# Mutating a minibinder against a VOC domain protein

The starting design is a 67-residue minibinder with three helices, the third of which lies across the target's strands. The target is a VOC domain-containing protein from an Acidimicrobiia bacterium, possibly just one domain of it. All structures and binding effects here are predicted, not measured.

Target sequence: MAAPVVHVEVRGLDEGALAAFYRDIFGWERNESLSIGSYSVAEIGAGDLTAATGPVPDWSARSVTFYIQVDDIEETLQRIEAAGGARVMPRTVGPDFGSKHILVFTKFVDPAGNVVGLVETPRS

Starting design: MSIQEKILEAIEEFMEEDPDLDLVELFELVAKRMEPVLQVKNPKHWLPLATGVEYIVEFYLEKKANQ

This is the structural model for those sequences.
Amino acid sequence: MAAPVVHVEVRGLDEGALAAFYRDIFGWERNESLSIGSYSVAEIGAGDLTAATGPVPDWSARSVTFYIQVDDIEETLQRIEAAGGARVMPRTVGPDFGSKHILVFTKFVDPAGNVVGLVETPRS
Amino acid sequence: MSIQEKILEAIEEFMEEDPDLDLVELFELVAKRMEPVLQVKNPKHWLPLATGVEYIVEFYLEKKANQ
Repeated sequence: MAAPVVHVEVRGLDEGALAAFYRDIFGWERNESLSIGSYSVAEIGAGDLTAATGPVPDWSARSVTFYIQVDDIEETLQRIEAAGGARVMPRTVGPDFGSKHILVFTKFVDPAGNVVGLVETPRS
Repeated sequence: MSIQEKILEAIEEFMEEDPDLDLVELFELVAKRMEPVLQVKNPKHWLPLATGVEYIVEFYLEKKANQ
């Protein structure tokens, strides 16, 4: 089955105006419990996807990216490297939710140079 | 203090102790410090919160590098 996208991220200058743009046109309503400062997060779709707007230090750092959920990040990164991509950051571990779940995420660069995220499906 | 202010305080503390921390090292330290503060109960909520923490760390390091 195709790996799902679970989080999208749009970053740009004037992040307040950017958040308002997506809110007013597409209904991306800020969820205060998921948002930190000017990184504004909405739950979208059937509640299985989050979308964020956030700042950049300058125009050249503007980006649109997304996070793909996979079963095994290390296996996926090895396949990415073999296919012409590259790692950007090491795996990051998340909170231990009762020893049954550890959220791990990272970023990679695809062969065209786009930075894309990965997140690991909870094990157990 | 706001969540963002607590993150910035943690960043400054870690960077004072080890000014050579890179983005990944600093993010992991800050994220661990923030775990009890964020009190994430739904595993699906960790990713959006973690990416939020990462942006603050990244933004801080980029601003510092440009000074």

On helix 3, binder Leu47 and Thr51 rest against target His7 and Tyr67, with binder Pro48 against target Val41 and Thr50. Helix 1 covers the target's Ile36 loop, and helix 2 reaches target Met89 and Phe105. Each step mutates the working design, meaning the best so far.

1. V40M, V53K and E62W change a loop valine with no lasting contact, a helix 3 valine grazing target Ile36, and a glutamate against target Pro57. Predicted binding goes down sharply, and the start is kept. No reliable pose emerges, so contacts cannot explain the loss.

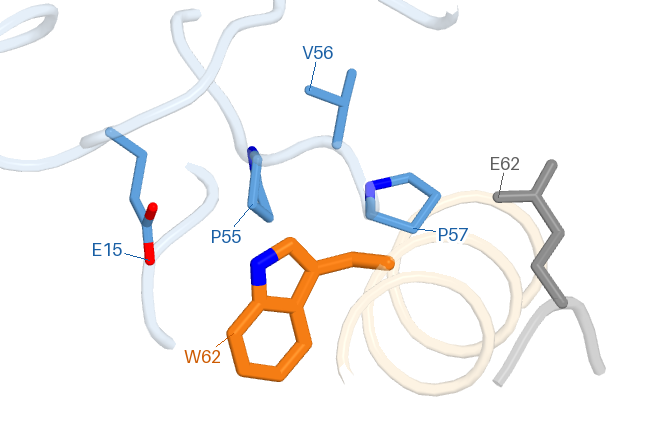
E62W laid onto the earlier pose near target Pro57, with the old side chain gray, the new one orange and target residues blue. The close-ups each come from a single predicted structure, whose polar contacts are dashed; only those that persist from model to model count as bonds in the text.

2. I3M and Q4L alter helix 1 where it meets target Ile36 and Gly37, while F27K replaces the helix 2 ring against target Phe105. The modelled binder is likely looser than the working design. Met3 keeps its contact, but Leu4 only brushes the loop and Lys27 finds no steady partner. Lost aromatic packing may contribute.

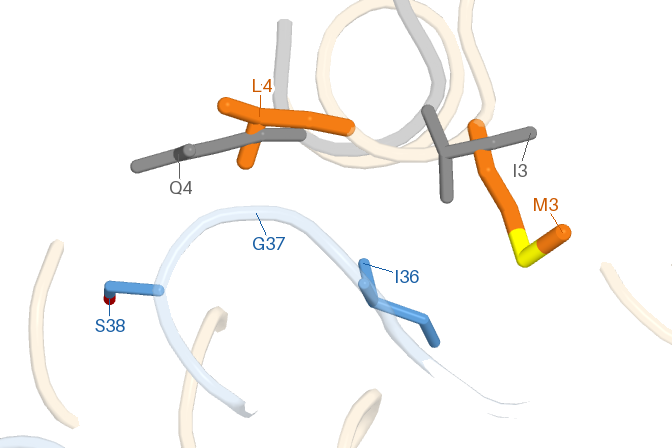
Q4L and I3M beside target Ile36, Gly37 and Ser38.

3. P48E, Y55R and E58D change helix 3 at the proline against target Val41, the tyrosine against target Tyr39 and Pro55, and a glutamate skimming target Arg11. Under these mutations, computed affinity moves far downward. The binder cannot be placed with confidence. Burying charge on a largely nonpolar surface is one possible cause.

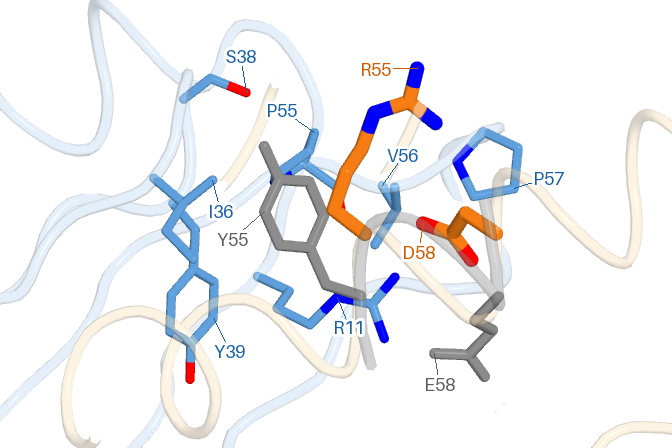
Y55R and E58D laid onto the earlier pose near target Arg11, Tyr39 and Pro55.

4. Y55V alone shortens the side chain lying against target Tyr39 and Pro55. Predicted binding goes up, and this becomes the working design. Val55 keeps both partners and adds target Arg11, while binder Ala31 reaches target Pro95. A compact side chain may let the helices settle closer.

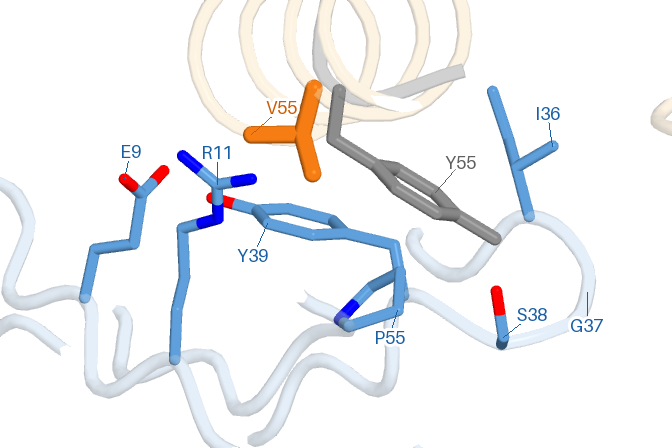
Y55V among target Arg11, Tyr39 and Pro55.

5. P48Y puts an aromatic ring where proline nestles among target Leu34, Val41 and Thr50. The variant is predicted to be much looser than the working design. Tyr48 loses target Val41, and neighbouring Leu47 loses target His7, suggesting too little room for the ring.

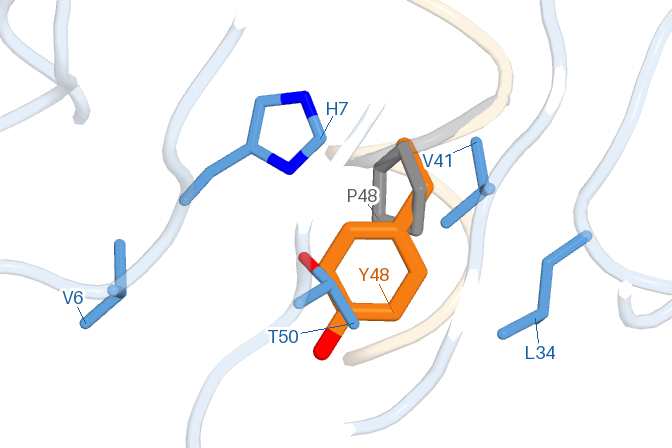
P48Y beside target Leu34, Val41 and Thr50.

6. H45A, G52D and V55Y remove a histidine against target Leu34, add charge at a glycine close to target Ile36 and Tyr39, and restore the tyrosine facing target Pro55. Expected affinity moves steeply downward. There is no dependable pose. The reversion probably costs something, and aspartate may not fit where glycine did.

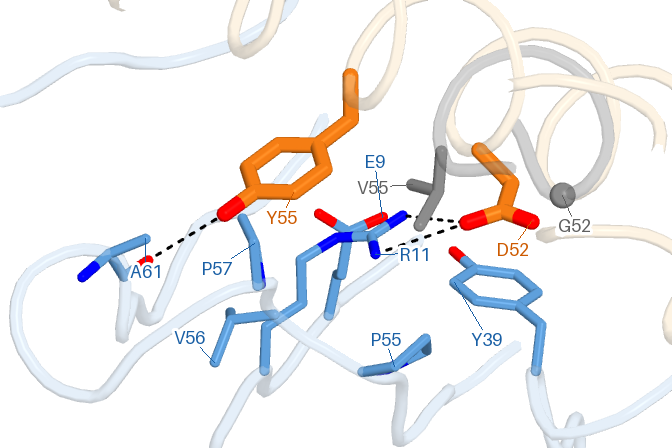
V55Y and G52D with target Glu9, Arg11, Tyr39 and Pro55.

7. F27W, P48L and F59T change the ring against target Thr92 and Phe105, the proline against target Val41, and the ring along target Pro55 to Pro57. Predicted binding goes down. Trp27 adds target Met89, and Thr59 hydrogen-bonds to target Arg11 and the Pro55 backbone. However, Leu48 loses target Val41, and target His7 loses both its packing with binder Leu47 and its hydrogen bond to binder Thr51. Disturbing the centre seems to outweigh gains at the rim.

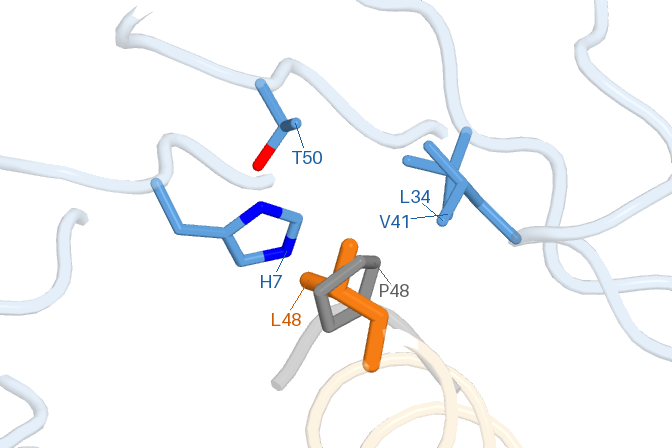
P48L among target His7, Leu34, Val41 and Thr50.

8. H45K replaces the histidine lying against target Leu34, early in helix 3. The modelled binder is likely on par with the working design, which stays. Lys45 keeps that contact, presumably because its methylene groups can stand in for the ring.

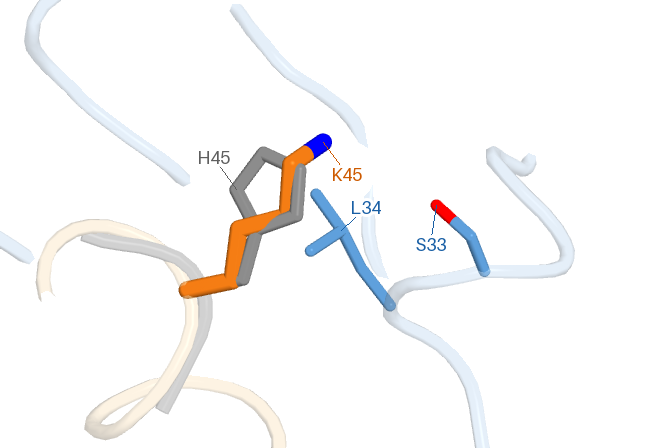
H45K beside target Ser33 and Leu34.

9. E28M changes a helix 2 glutamate grazing target Thr92 and Val93, while L47F and L49F enlarge the leucines facing target His7 and Leu34, respectively. Under this set, computed affinity moves far downward. Met28 settles against target Val93, Phe47 trades target Leu103 for Phe105, and Phe49 loses target Leu34. Between the rings, Pro48 leaves target Leu34 and Val41, as though the added bulk unseats it.

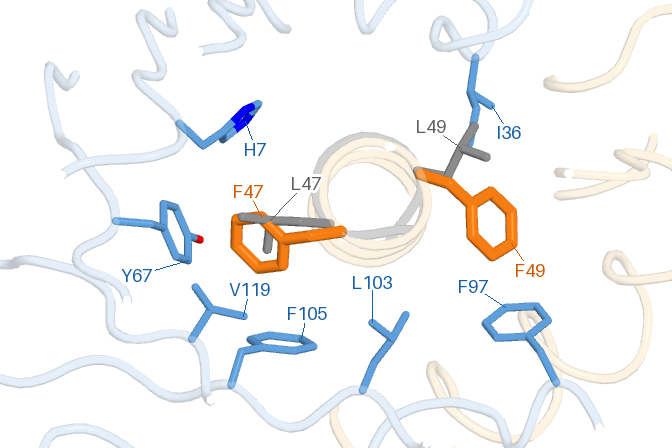
L47F and L49F with target His7, Ile36, Tyr67 and Phe105.

10. E28L, P48E and E62I replace the glutamate near target Val93, the proline against target Val41, and the glutamate against target Pro57. Predicted binding goes down sharply. No trustworthy pose results. P48E, shared with step 3, is a natural suspect, though neither step isolates it.

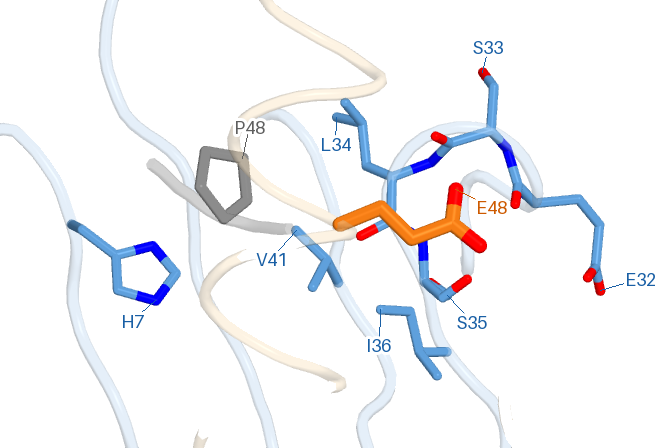
P48E laid onto the earlier pose near target His7, Leu34 and Val41.

11. Q4Y replaces a glutamine touching target Gly37 and bonded to the Ser38 backbone, L38F enlarges a helix 2 leucine just reaching target Ile36, and F59Q removes the ring along target Pro55 to Pro57. The variant is predicted to be tighter, and all three mutations carry forward. Tyr4 and Phe38 both contact target Ile36, while Gln59 keeps the old ring's partners. Fuller burial of that isoleucine is a plausible reason.

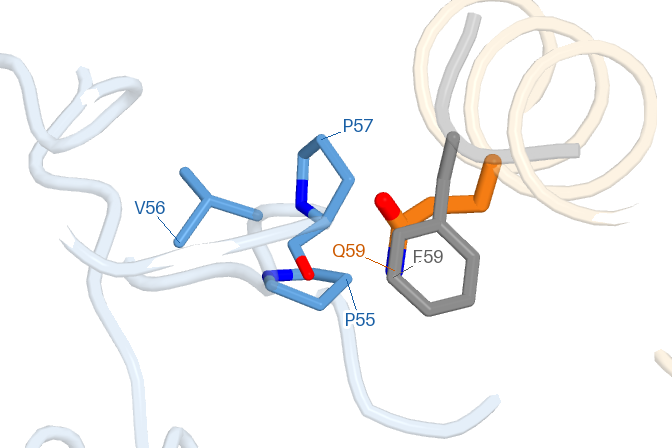
F59Q along target Pro55, Val56 and Pro57.

12. F27L, L49I and E62Q alter residues against target Thr92 and Phe105, Leu34 and Ile36, and Pro57, respectively. Expected affinity hardly moves, and none is kept. Leu27 holds target Phe105 and meets Arg91, Ile49 retains only target Leu34, and Gln62 stays on target Pro57. These mild substitutions apparently preserve enough packing.

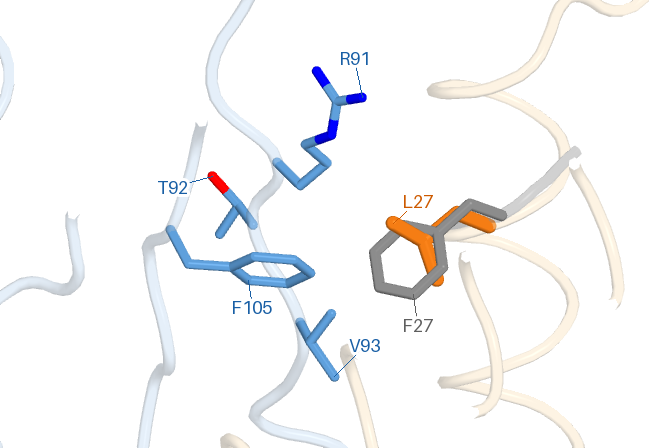
F27L beside target Arg91, Thr92, Val93 and Phe105.

13. H45K, T51L and V55T replace a histidine now hydrogen-bonded to target Glu43, a threonine bonded to target His7 and Tyr39, and the valine by target Arg11. Predicted binding stays put, as does the working design. Lys45 forms a salt bridge with target Glu43, Leu51 trades hydrogen bonds for contact with target Phe105, and Thr55 bonds to target Arg11, which loses its salt bridge to binder Glu58. Gains and losses may cancel.

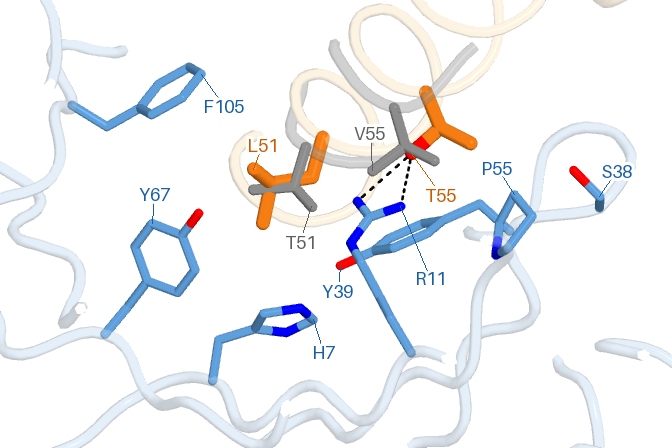
T51L and V55T with target His7, Arg11, Tyr39 and Phe105.

14. K32Q and E35K change a helix 2 lysine without a steady partner and a glutamate against target Pro95, while T51L again replaces the threonine bonded to target His7 and Tyr39. The modelled binder is likely tighter and becomes the working design. Gln32 hydrogen-bonds to the target backbone at Gly94 and Pro95, and Lys35 at Gly94 and His101. Binder Trp46 also bonds to target His101, and Leu51 sits among target His7, Tyr39, Tyr67 and Phe105. Both the loop bonds and leucine's fit among aromatic rings could help, but their shares cannot be separated.

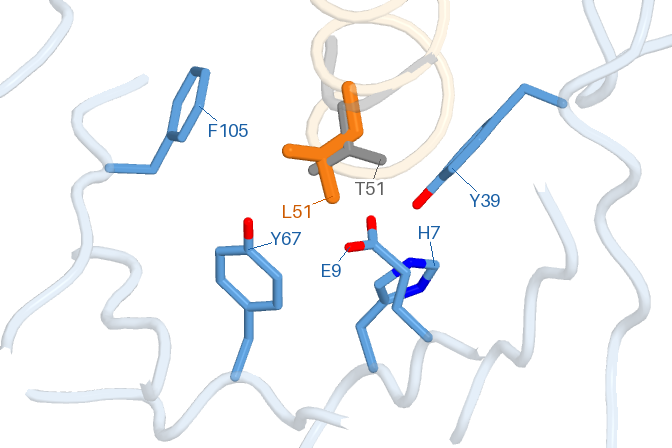
T51L among target His7, Tyr39, Tyr67 and Phe105.

15. L51F puts a ring in place of the leucine within that aromatic cluster. Under L51F, computed affinity moves far downward. Phe51 keeps the same partners, but binder Phe27 loses target Arg91 and Val93, and binder Glu28 loses its bond to the target Thr92 backbone. The larger residue may lever helix 2 away.

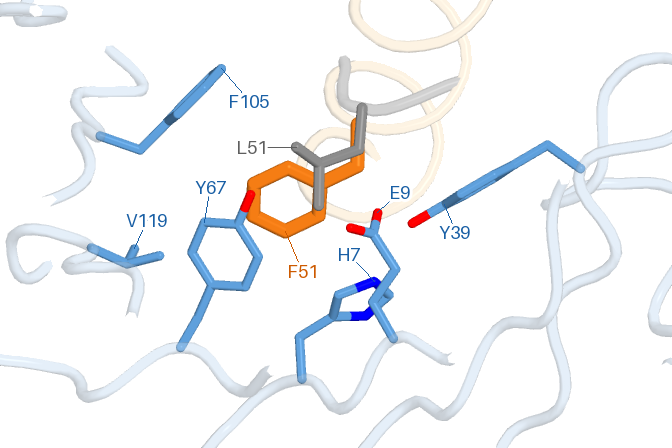
L51F among target His7, Tyr39, Tyr67 and Phe105.

16. K35Q removes the charge from the residue bonded to the target backbone at Gly94 and His101. Predicted binding stays about level, and Lys35 is retained. Gln35 lies against target Ile102, and binder Gln32 and Trp46 also lose their loop hydrogen bonds. New contacts, including binder Leu47 with target Leu103, may compensate, so those bonds look replaceable.

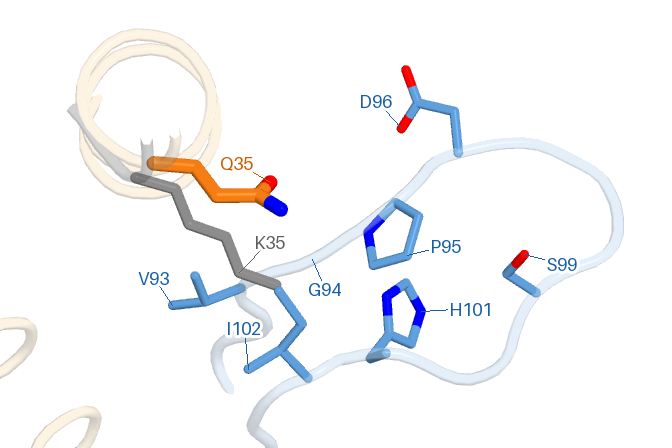
K35Q near target Gly94, Asp96, His101 and Ile102.

17. P48Y returns, with the proline now against target His7, Val41 and Thr50. The variant is predicted to be much looser than the working design. Tyr48 keeps these partners and adds target Leu34, but helix 2 loses contacts along target Arg91 to Val93. Accommodating the ring probably shifts the binder.

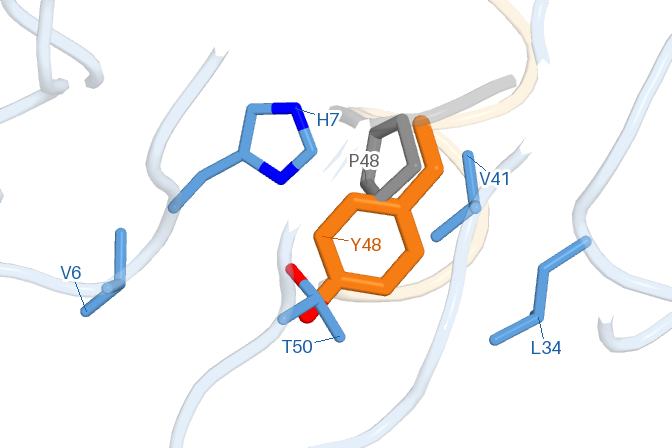
P48Y with target His7, Leu34, Val41 and Thr50.

18. S2T, V37N and K41L change two loop residues and a helix 2 valine, none in steady contact with the target. Expected affinity moves downward. Leu41 merely brushes target Ser33. Elsewhere, binder Tyr4 and Ala31 gain contacts while Val24 and Phe27 lose some. The mutated sites offer no direct explanation, though asparagine might destabilize helix 2.

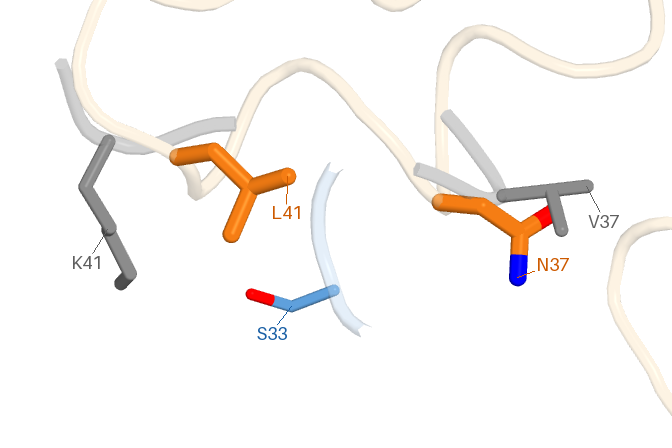
K41L and V37N with target Ser33.

The best design comes from step 14. It carries Q4Y, K32Q, E35K, L38F, T51L, Y55V and F59Q, has a confidently modelled interface, and is predicted to bind far better than the start.

Final design: MSIYEKILEAIEEFMEEDPDLDLVELFELVAQRMKPVFQVKNPKHWLPLALGVEVIVEQYLEKKANQ

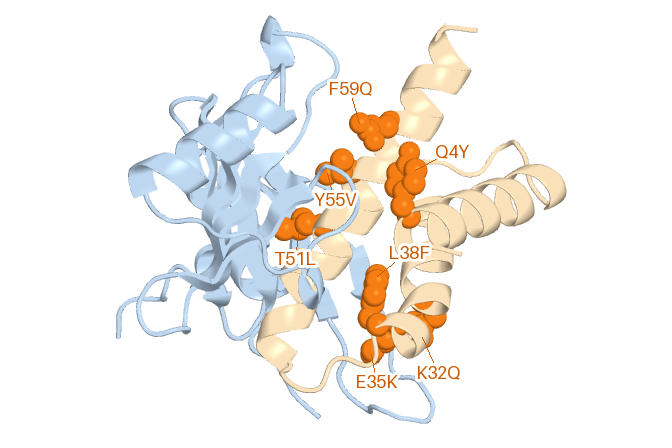
The final complex, with the target pale blue, the binder pale orange and side chains that differ from the start as orange spheres.

The predictions favor a closely fitted, nonpolar centre on helix 3: Leu47 and Leu51 against the target's aromatic cluster, Pro48 against target Val41 and Thr50, and Leu49 against target Leu34 and Ile36. At binder position 55, compact valine is preferred to tyrosine, the only gain traced to a single mutation.

Around that centre, they favor hydrophobic cover for target Ile36, from binder Ile3, Ile7 and Phe38, and a nonpolar residue at binder position 27 against target Phe105. Polar side chains at binder positions 32 and 35 suit the target's Gly94 loop, while binder Glu54 and Glu58 pair with target Arg91 and Arg11. Binder position 45 accepts histidine or lysine.

The predictions argue most clearly against aromatic bulk at binder positions 48 and 51, and every variant lacking Pro48 fares worse. Rings at 47 and 49, and charges at 27, 48, 52 or 53, also look unfavorable, although that evidence comes only from combined mutations.